The target was phosphoglycolate phosphatase from Enterococcus, possibly a single domain of it: MFDSYIWDFDGTLFDTYPIMLDSMMKALEDRQVVADPKAVYRLLKEKSSKALTEKYHLDFREFSDDFHQYETLDTRQPVTFDHVYDTLTQLKQQGSKHYILTHRTIASTRELLVKEGMLEFLKKTLGAWHSSSSLPTALS

The starting design was an 87-residue minibinder: NSKDLRPYINGEEVASALIEARDGVITFTITVKDKNYSKDDFAKKLRENGVPYRIDGNSVVVKASDEKTMDGLFDAMNEMIEDIAAQ

Predicted structure:
Amino acid sequence: MFDSYIWDFDGTLFDTYPIMLDSMMKALEDRQVVADPKAVYRLLKEKSSKALTEKYHLDFREFSDDFHQYETLDTRQPVTFDHVYDTLTQLKQQGSKHYILTHRTIASTRELLVKEGMLEFLKKTLGAWHSSSSLPTALS
Amino acid sequence: NSKDLRPYINGEEVASALIEARDGVITFTITVKDKNYSKDDFAKKLRENGVPYRIDGNSVVVKASDEKTMDGLFDAMNEMIEDIAAQ
């Protein structure tokens, strides 16, 4: 039986949202938009960056380019959440295959995985695909 | 259990994917939305990567229950994004 897991990378395997949120808040400030960071975070987690641009009447392409540039300039590195490494180790020992969905580039995602020693756990990455909710999934 | 994915290139939504896991099978329903890249172009990528598929209206449907199909599907989806971005 093929056992596979398809994971969201952002906010599930790696704590990427603090940097993303800070970058988005800077892009909002550039546009003189006053927004509560908690509301922005909630909208980003529950829906999408597209929904955020719709709420604040922003051009999606321009806003996205600007906050991604701020993300590139941020010197912090996202790290895994507690127990993620151990969980993936246990599941791999049971023979499961693990796949990643991320809006990040494949190269950026692999770099983070290498730094945490996690690249070997993961079979394939689907990059540049934005997800609106966490993927649960066990197959058996 | 399902997931809805939407890739954007240059601010435009170029495709969507609905991913559903049921009874040991993961079903991907993929709609190509780009003006210059068709579902037939994507179907060709699936064939080149050894991925069985069917056409359902405007969508391409892949049922994955093995590693070969999952790997090939991920490769085809990534190649589609690369091809669209290079246009």

The site combined the target's strands around Ile6, Tyr99, Leu101 and Lys124 to Leu126 with the loop carrying Trp129. The binder laid its first strand along that loop, with Arg6 hydrogen bonded backbone to backbone with the target's His130. Its second helix covered the strands and reached the target's Lys123 and Lys124 with acidic side chains.

All structures and effects on binding here were computed, not measured. Each step mutated the best design so far, called the parent.

## Step 1: K3E/A17L

The binder with K3E/A17L was predicted to bind about as avidly as the parent. Lys3, in its first strand, had formed a salt bridge with the target's Asp8 and a hydrogen bond to Ser131. Glu3 gave these up and rested against Leu135 and Pro136. In the second strand, Leu17 met the target's Trp129 as alanine had, while the binder's Ile19 and Phe28 gained hydrophobic contacts. Losses and gains may have cancelled, and the parent stayed.

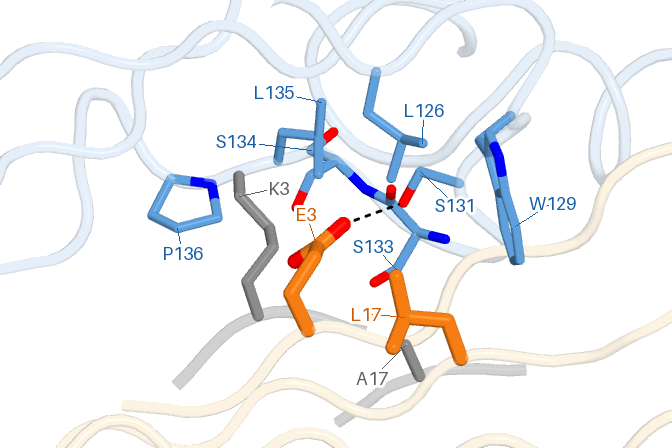
K3E/A17L near the target's Trp129, Ser131, Leu135 and Pro136, with old side chains gray, new ones orange and target residues blue. Dashes in these pictures mark polar contacts in a single prediction; the text goes by what most predictions agree on, which may be fewer bonds.

## Step 2: N1D/K3R

With N1D/K3R, the modelled grip neither tightened nor loosened. Arg3 preserved the positive charge and the salt bridge to the target's Asp8, traded the Ser131 hydrogen bond for one to Thr137, and touched Ser133. At the binder's tip, Asn1 had grazed the target's Thr137, whereas Asp1 lay against Leu139. This exchange of loop contacts was not carried forward.

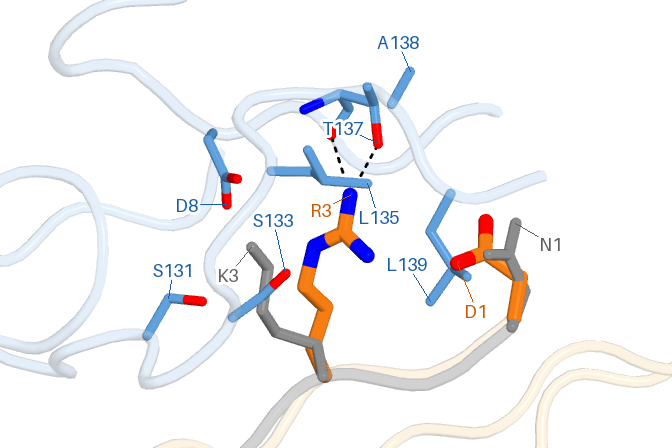
N1D/K3R with the target's Asp8, Ser131, Ser133, Thr137 and Leu139.

## Step 3: A15L/D75A

A15L/D75A appeared severely detrimental to predicted binding, and the binder could no longer be placed reliably. Its Ala15, in the second strand, had just brushed the target's Trp129, and its Asp75, in the second helix, had paired with Lys124. Leucine may have crowded the tryptophan, and alanine cannot form a salt bridge, but the two effects could not be separated.

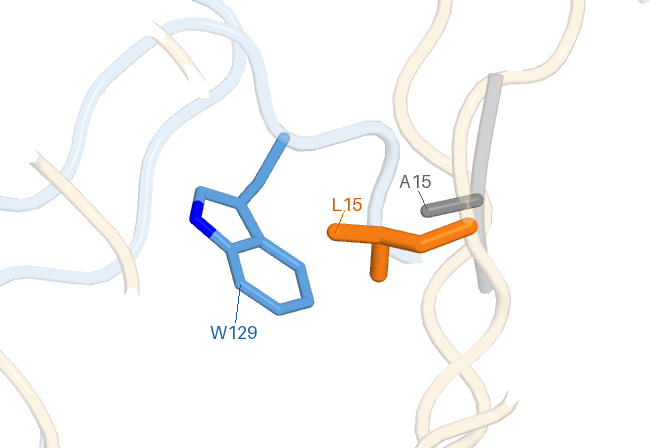
A15L beside the target's Trp129.

## Step 4: A17V

The computed verdict on A17V was an impaired binder. Ala17 had sat against the target's Trp129, but Val17 found no consistent partner. Elsewhere, the binder's Phe28 reached the target's Ile6 and its Glu67 left Phe2. Valine branches close to the backbone and may have fitted this parent awkwardly. Size alone seemed an unlikely cause, since the larger leucine had kept the contact in step 1.

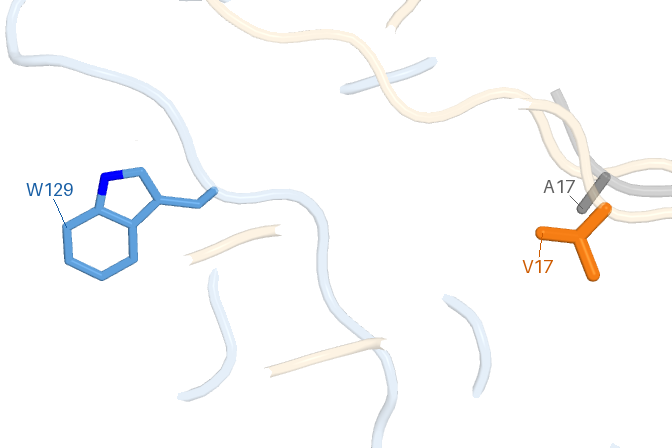
A17V beside the target's Trp129.

## Step 5: N1D/N10A

N1D/N10A probably made no difference to modelled binding. Both mutations fell in binder loops at the rim of the interface. Position 1 shifted its faint contact from the target's Thr137 to Ala138, and Ala10 skimmed Arg61 just as asparagine had. There was apparently little to lose or gain, and the parent was retained.

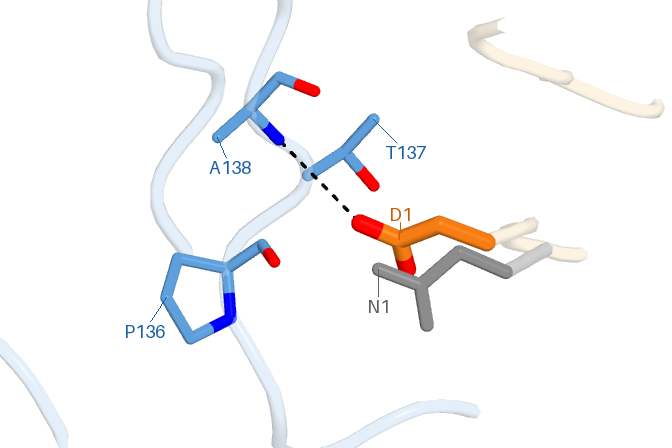
N1D near the target's Pro136, Thr137 and Ala138.

## Step 6: N78H

The binder with N78H was expected to bind less avidly than the parent. Asn78, in the second helix, had touched the target's Ile106 and Leu126 and hydrogen bonded to the backbone of Thr125 and Gly127. His78 lost those bonds and hardly reached either hydrophobic residue, while the binder's Phe74 slipped off Thr125. A compact amide seemed to match this stretch of backbone better than a bulkier ring.

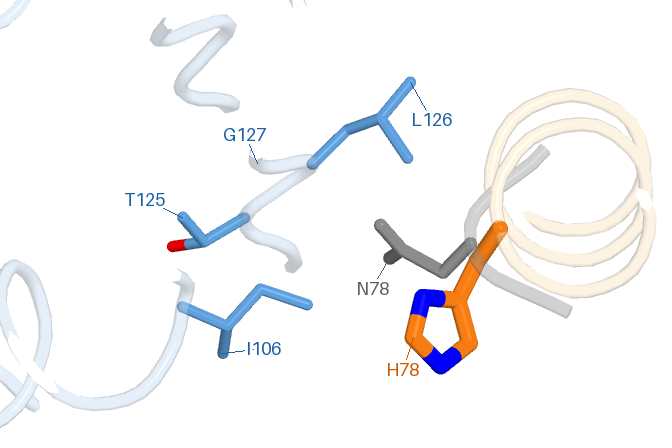
N78H with the target's Ile106, Thr125, Leu126 and Gly127.

## Step 7: F74Y

The predicted grip of the F74Y variant was essentially unchanged. Phe74, in the second helix, had nestled among the target's Tyr99, Leu101 and Lys124 to Leu126. Tyrosine kept these contacts except Leu101, which the binder's Ile19 picked up, and hydrogen bonded to the backbone of Ile100. Burying a hydroxyl costs it its bonds to water, so the new bond may only have repaid that cost. Phe74 stayed.

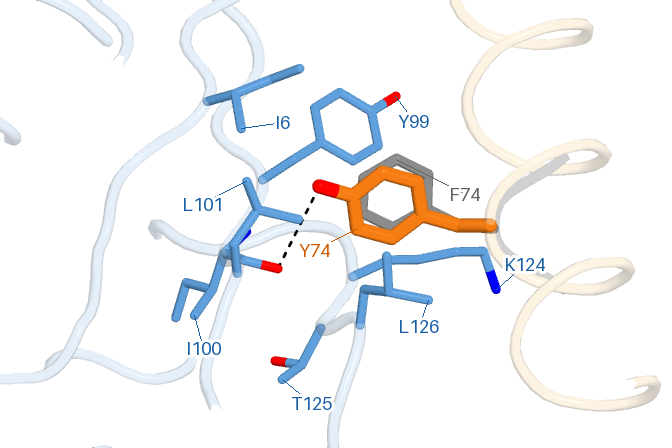
F74Y among the target's Tyr99, Ile100, Leu101 and Lys124 to Leu126.

## Step 8: Y8L/F74K

In the prediction, Y8L/F74K appeared highly detrimental to binding, leaving no trustworthy arrangement of the complex. Two binder aromatics went at once: Tyr8, which had leaned on the target's Lys50 and Phe60, and Phe74. Putting a positive charge on a largely hydrophobic patch next to the target's Lys124 was a plausible cause, though losing the Tyr8 ring could also have contributed.

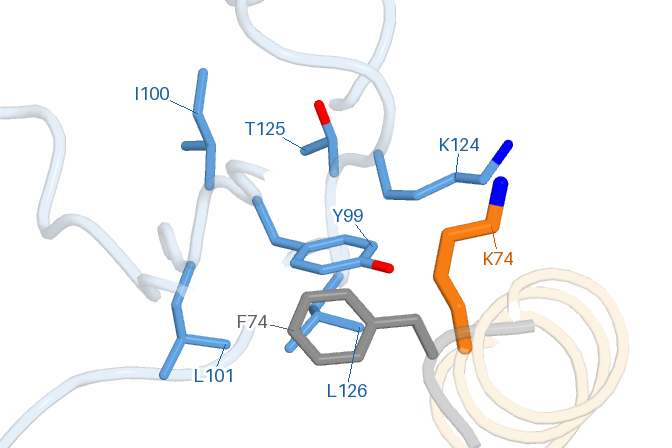
F74K with the target's Tyr99, Leu101 and Lys124 to Leu126.

## Step 9: M77Q

M77Q was judged an impaired binder in the model. Gln77, in the second helix, touched the target's Leu126 and Trp129 just as methionine had, and the binder's Glu67 even gained a salt bridge to Lys97. The contacts alone therefore did not explain the decline. A polar amide probably suited these greasy neighbours less well than methionine's thioether.

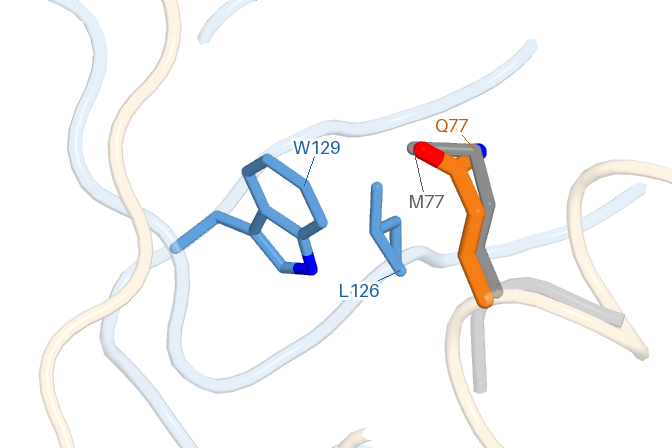
M77Q beside the target's Leu126 and Trp129.

## Step 10: D71L

D71L probably left predicted binding where it was. Asp71, in the second helix, had hydrogen bonded to the target's Tyr99 and formed a salt bridge with Lys123. Leucine lost both interactions but still lay against Lys123 and Lys124, whose long stems offer nonpolar surface. That packing, with small shifts elsewhere, may have compensated. The mutation was not adopted.

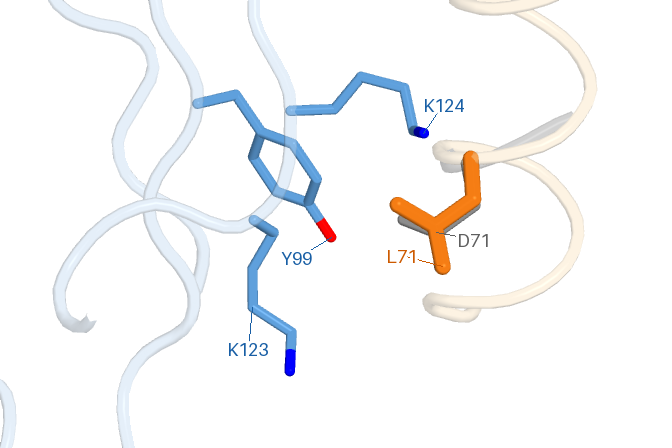
D71L with the target's Tyr99, Lys123 and Lys124.

## Step 11: P7K

The binder with P7K was predicted to bind more avidly than the parent. Pro7, in the first strand, had simply rested on the target's Trp129. Lysine kept that contact and added hydrogen bonds to the backbone of Gly127 and Ala128. Proline has no hydrogen bond donor and fits poorly in strands, so both effects may have mattered. Although the binder's Ala17, Phe74 and Asn78 gave up some packing, this variant became the parent.

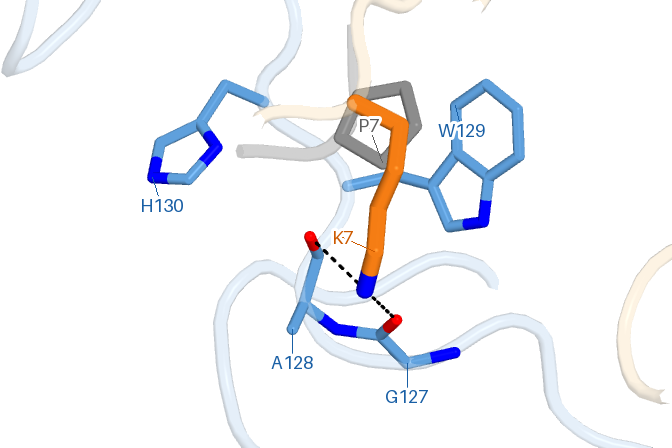
P7K along the target's Gly127, Ala128, Trp129 and His130.

## Step 12: D4R/I26Y

With D4R/I26Y, the computed grip tightened. Ile26, in the third strand, had touched only the target's Ile6. Tyr26 also reached Phe2, Ser4, Leu139 and Ser140, and hydrogen bonded to both the side chain and backbone of Ser4. In the first strand, Arg4 lost the backbone bonds that Asp4 had made with the target's Ser132 and only skirted the loop. The contacts pointed to tyrosine as the source of the gain, but neither mutation was tested alone. Both were carried forward.

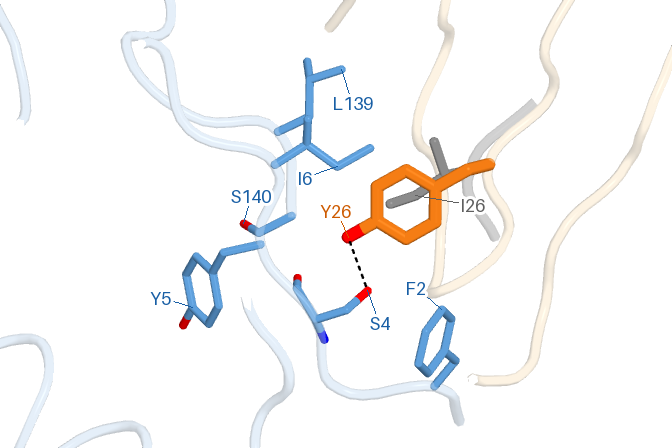
I26Y among the target's Phe2, Ser4, Ile6, Leu139 and Ser140.

## Step 13: K7L/E67W

K7L/E67W appeared detrimental to modelled binding. Leu7 still touched the target's Ala128 and Trp129 but lost lysine's hydrogen bonds to the loop backbone. Trp67, in the second helix, kept glutamate's packing and added the target's Tyr99, yet forfeited the salt bridges to Lys97 and Lys123. Both mutations swapped polar interactions for hydrophobic bulk, and either could have caused the decline.

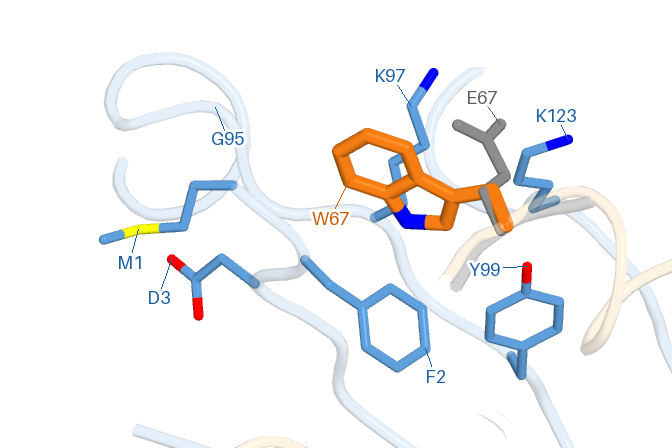
E67W with the target's Phe2, Lys97, Tyr99 and Lys123.

## Step 14: I19M/S65F

The computed verdict on I19M/S65F was a badly impaired binder. Ile19, in the second strand, had spanned the target's Leu101 and Leu139, and Met19 left both for Ile6. Loop residue 65 only grazed the target's Phe2, whether serine or phenylalanine. The binder's Lys3 also lost a hydrogen bond to the Pro136 backbone. Displaced packing at position 19 may have hurt, but the contacts did not fully account for so large a drop.

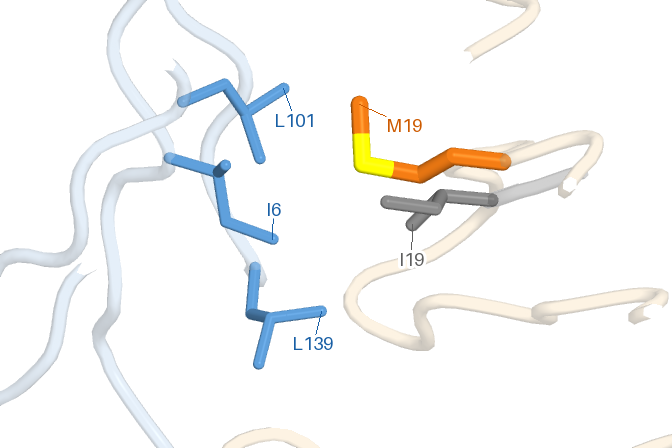
I19M with the target's Ile6, Leu101 and Leu139.

## Step 15: A17V

On the current parent, A17V probably made no difference to predicted binding. Ala17 now scarcely reached the target's Trp129, and valine restored the contact without evident benefit. The same mutation had been unfavourable in step 4, so its effect seemed to depend on the surrounding residues, perhaps including Lys7 on the same tryptophan. Alanine stayed.

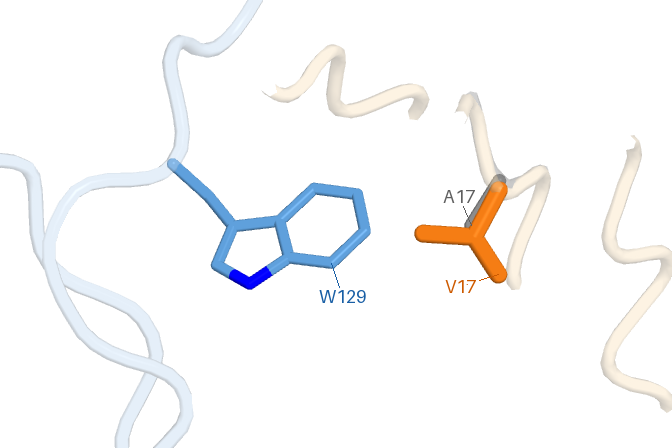
A17V next to the target's Trp129.

## Step 16: N1D

The binder with N1D alone was expected to bind about as avidly as the parent. Asn1 had rested on the target's Pro136, whereas Asp1 only brushed Leu139. As in steps 2 and 5, the added charge found no salt bridge, suggesting that this terminus contributed little. The parent was kept.

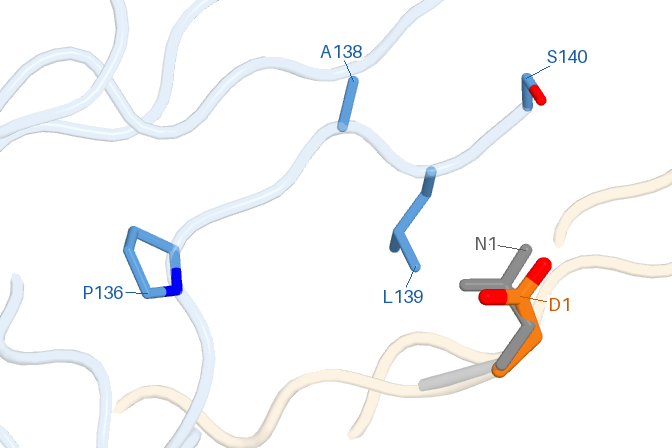
N1D near the target's Pro136, Ala138, Leu139 and Ser140.

## The resulting design

The best design carried D4R/P7K/I26Y. It had a confidently modelled interface and was predicted to bind far better than the start.

Its sequence was: NSKRLRKYINGEEVASALIEARDGVYTFTITVKDKNYSKDDFAKKLRENGVPYRIDGNSVVVKASDEKTMDGLFDAMNEMIEDIAAQ

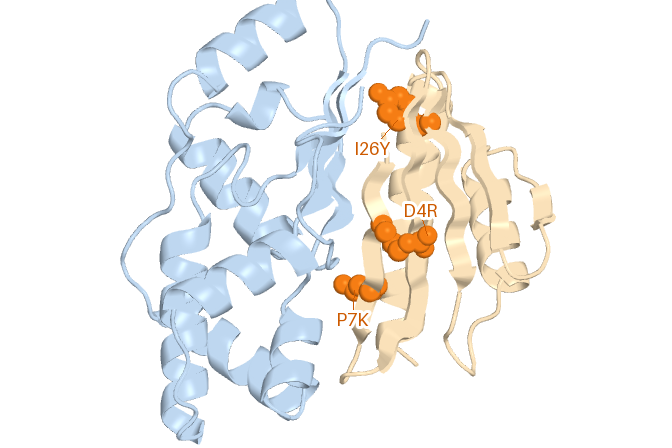
The final complex, with the target pale blue, the binder pale orange and side chains that differ from the start as orange spheres.

## What this target wants

The predictions favoured a binder strand running along the target's Trp129 loop, with Lys7 both packing on the tryptophan and hydrogen bonding to nearby backbone. They also favoured Tyr26, introduced alongside Arg4, whose ring and hydroxyl suited the mixed surface around the target's Phe2, Ser4 and Ile6.

On the binder's second helix, they favoured an aromatic at 74, either phenylalanine or tyrosine, nonpolar methionine over glutamine at 77, and asparagine over histidine at 78. On evidence from paired mutations only, they supported keeping Tyr8, Ala15, Ile19 and Ser65, along with Glu67 and Asp75 opposite the target's lysines. Binder positions 1, 3, 10 and 71 tolerated the changes tried, while valine at 17 was neutral at best.

The changes to avoid, by these predictions, were polar or charged groups on the hydrophobic patch around the target's Leu126, and added bulk that sacrificed hydrogen bonds to the target's backbone.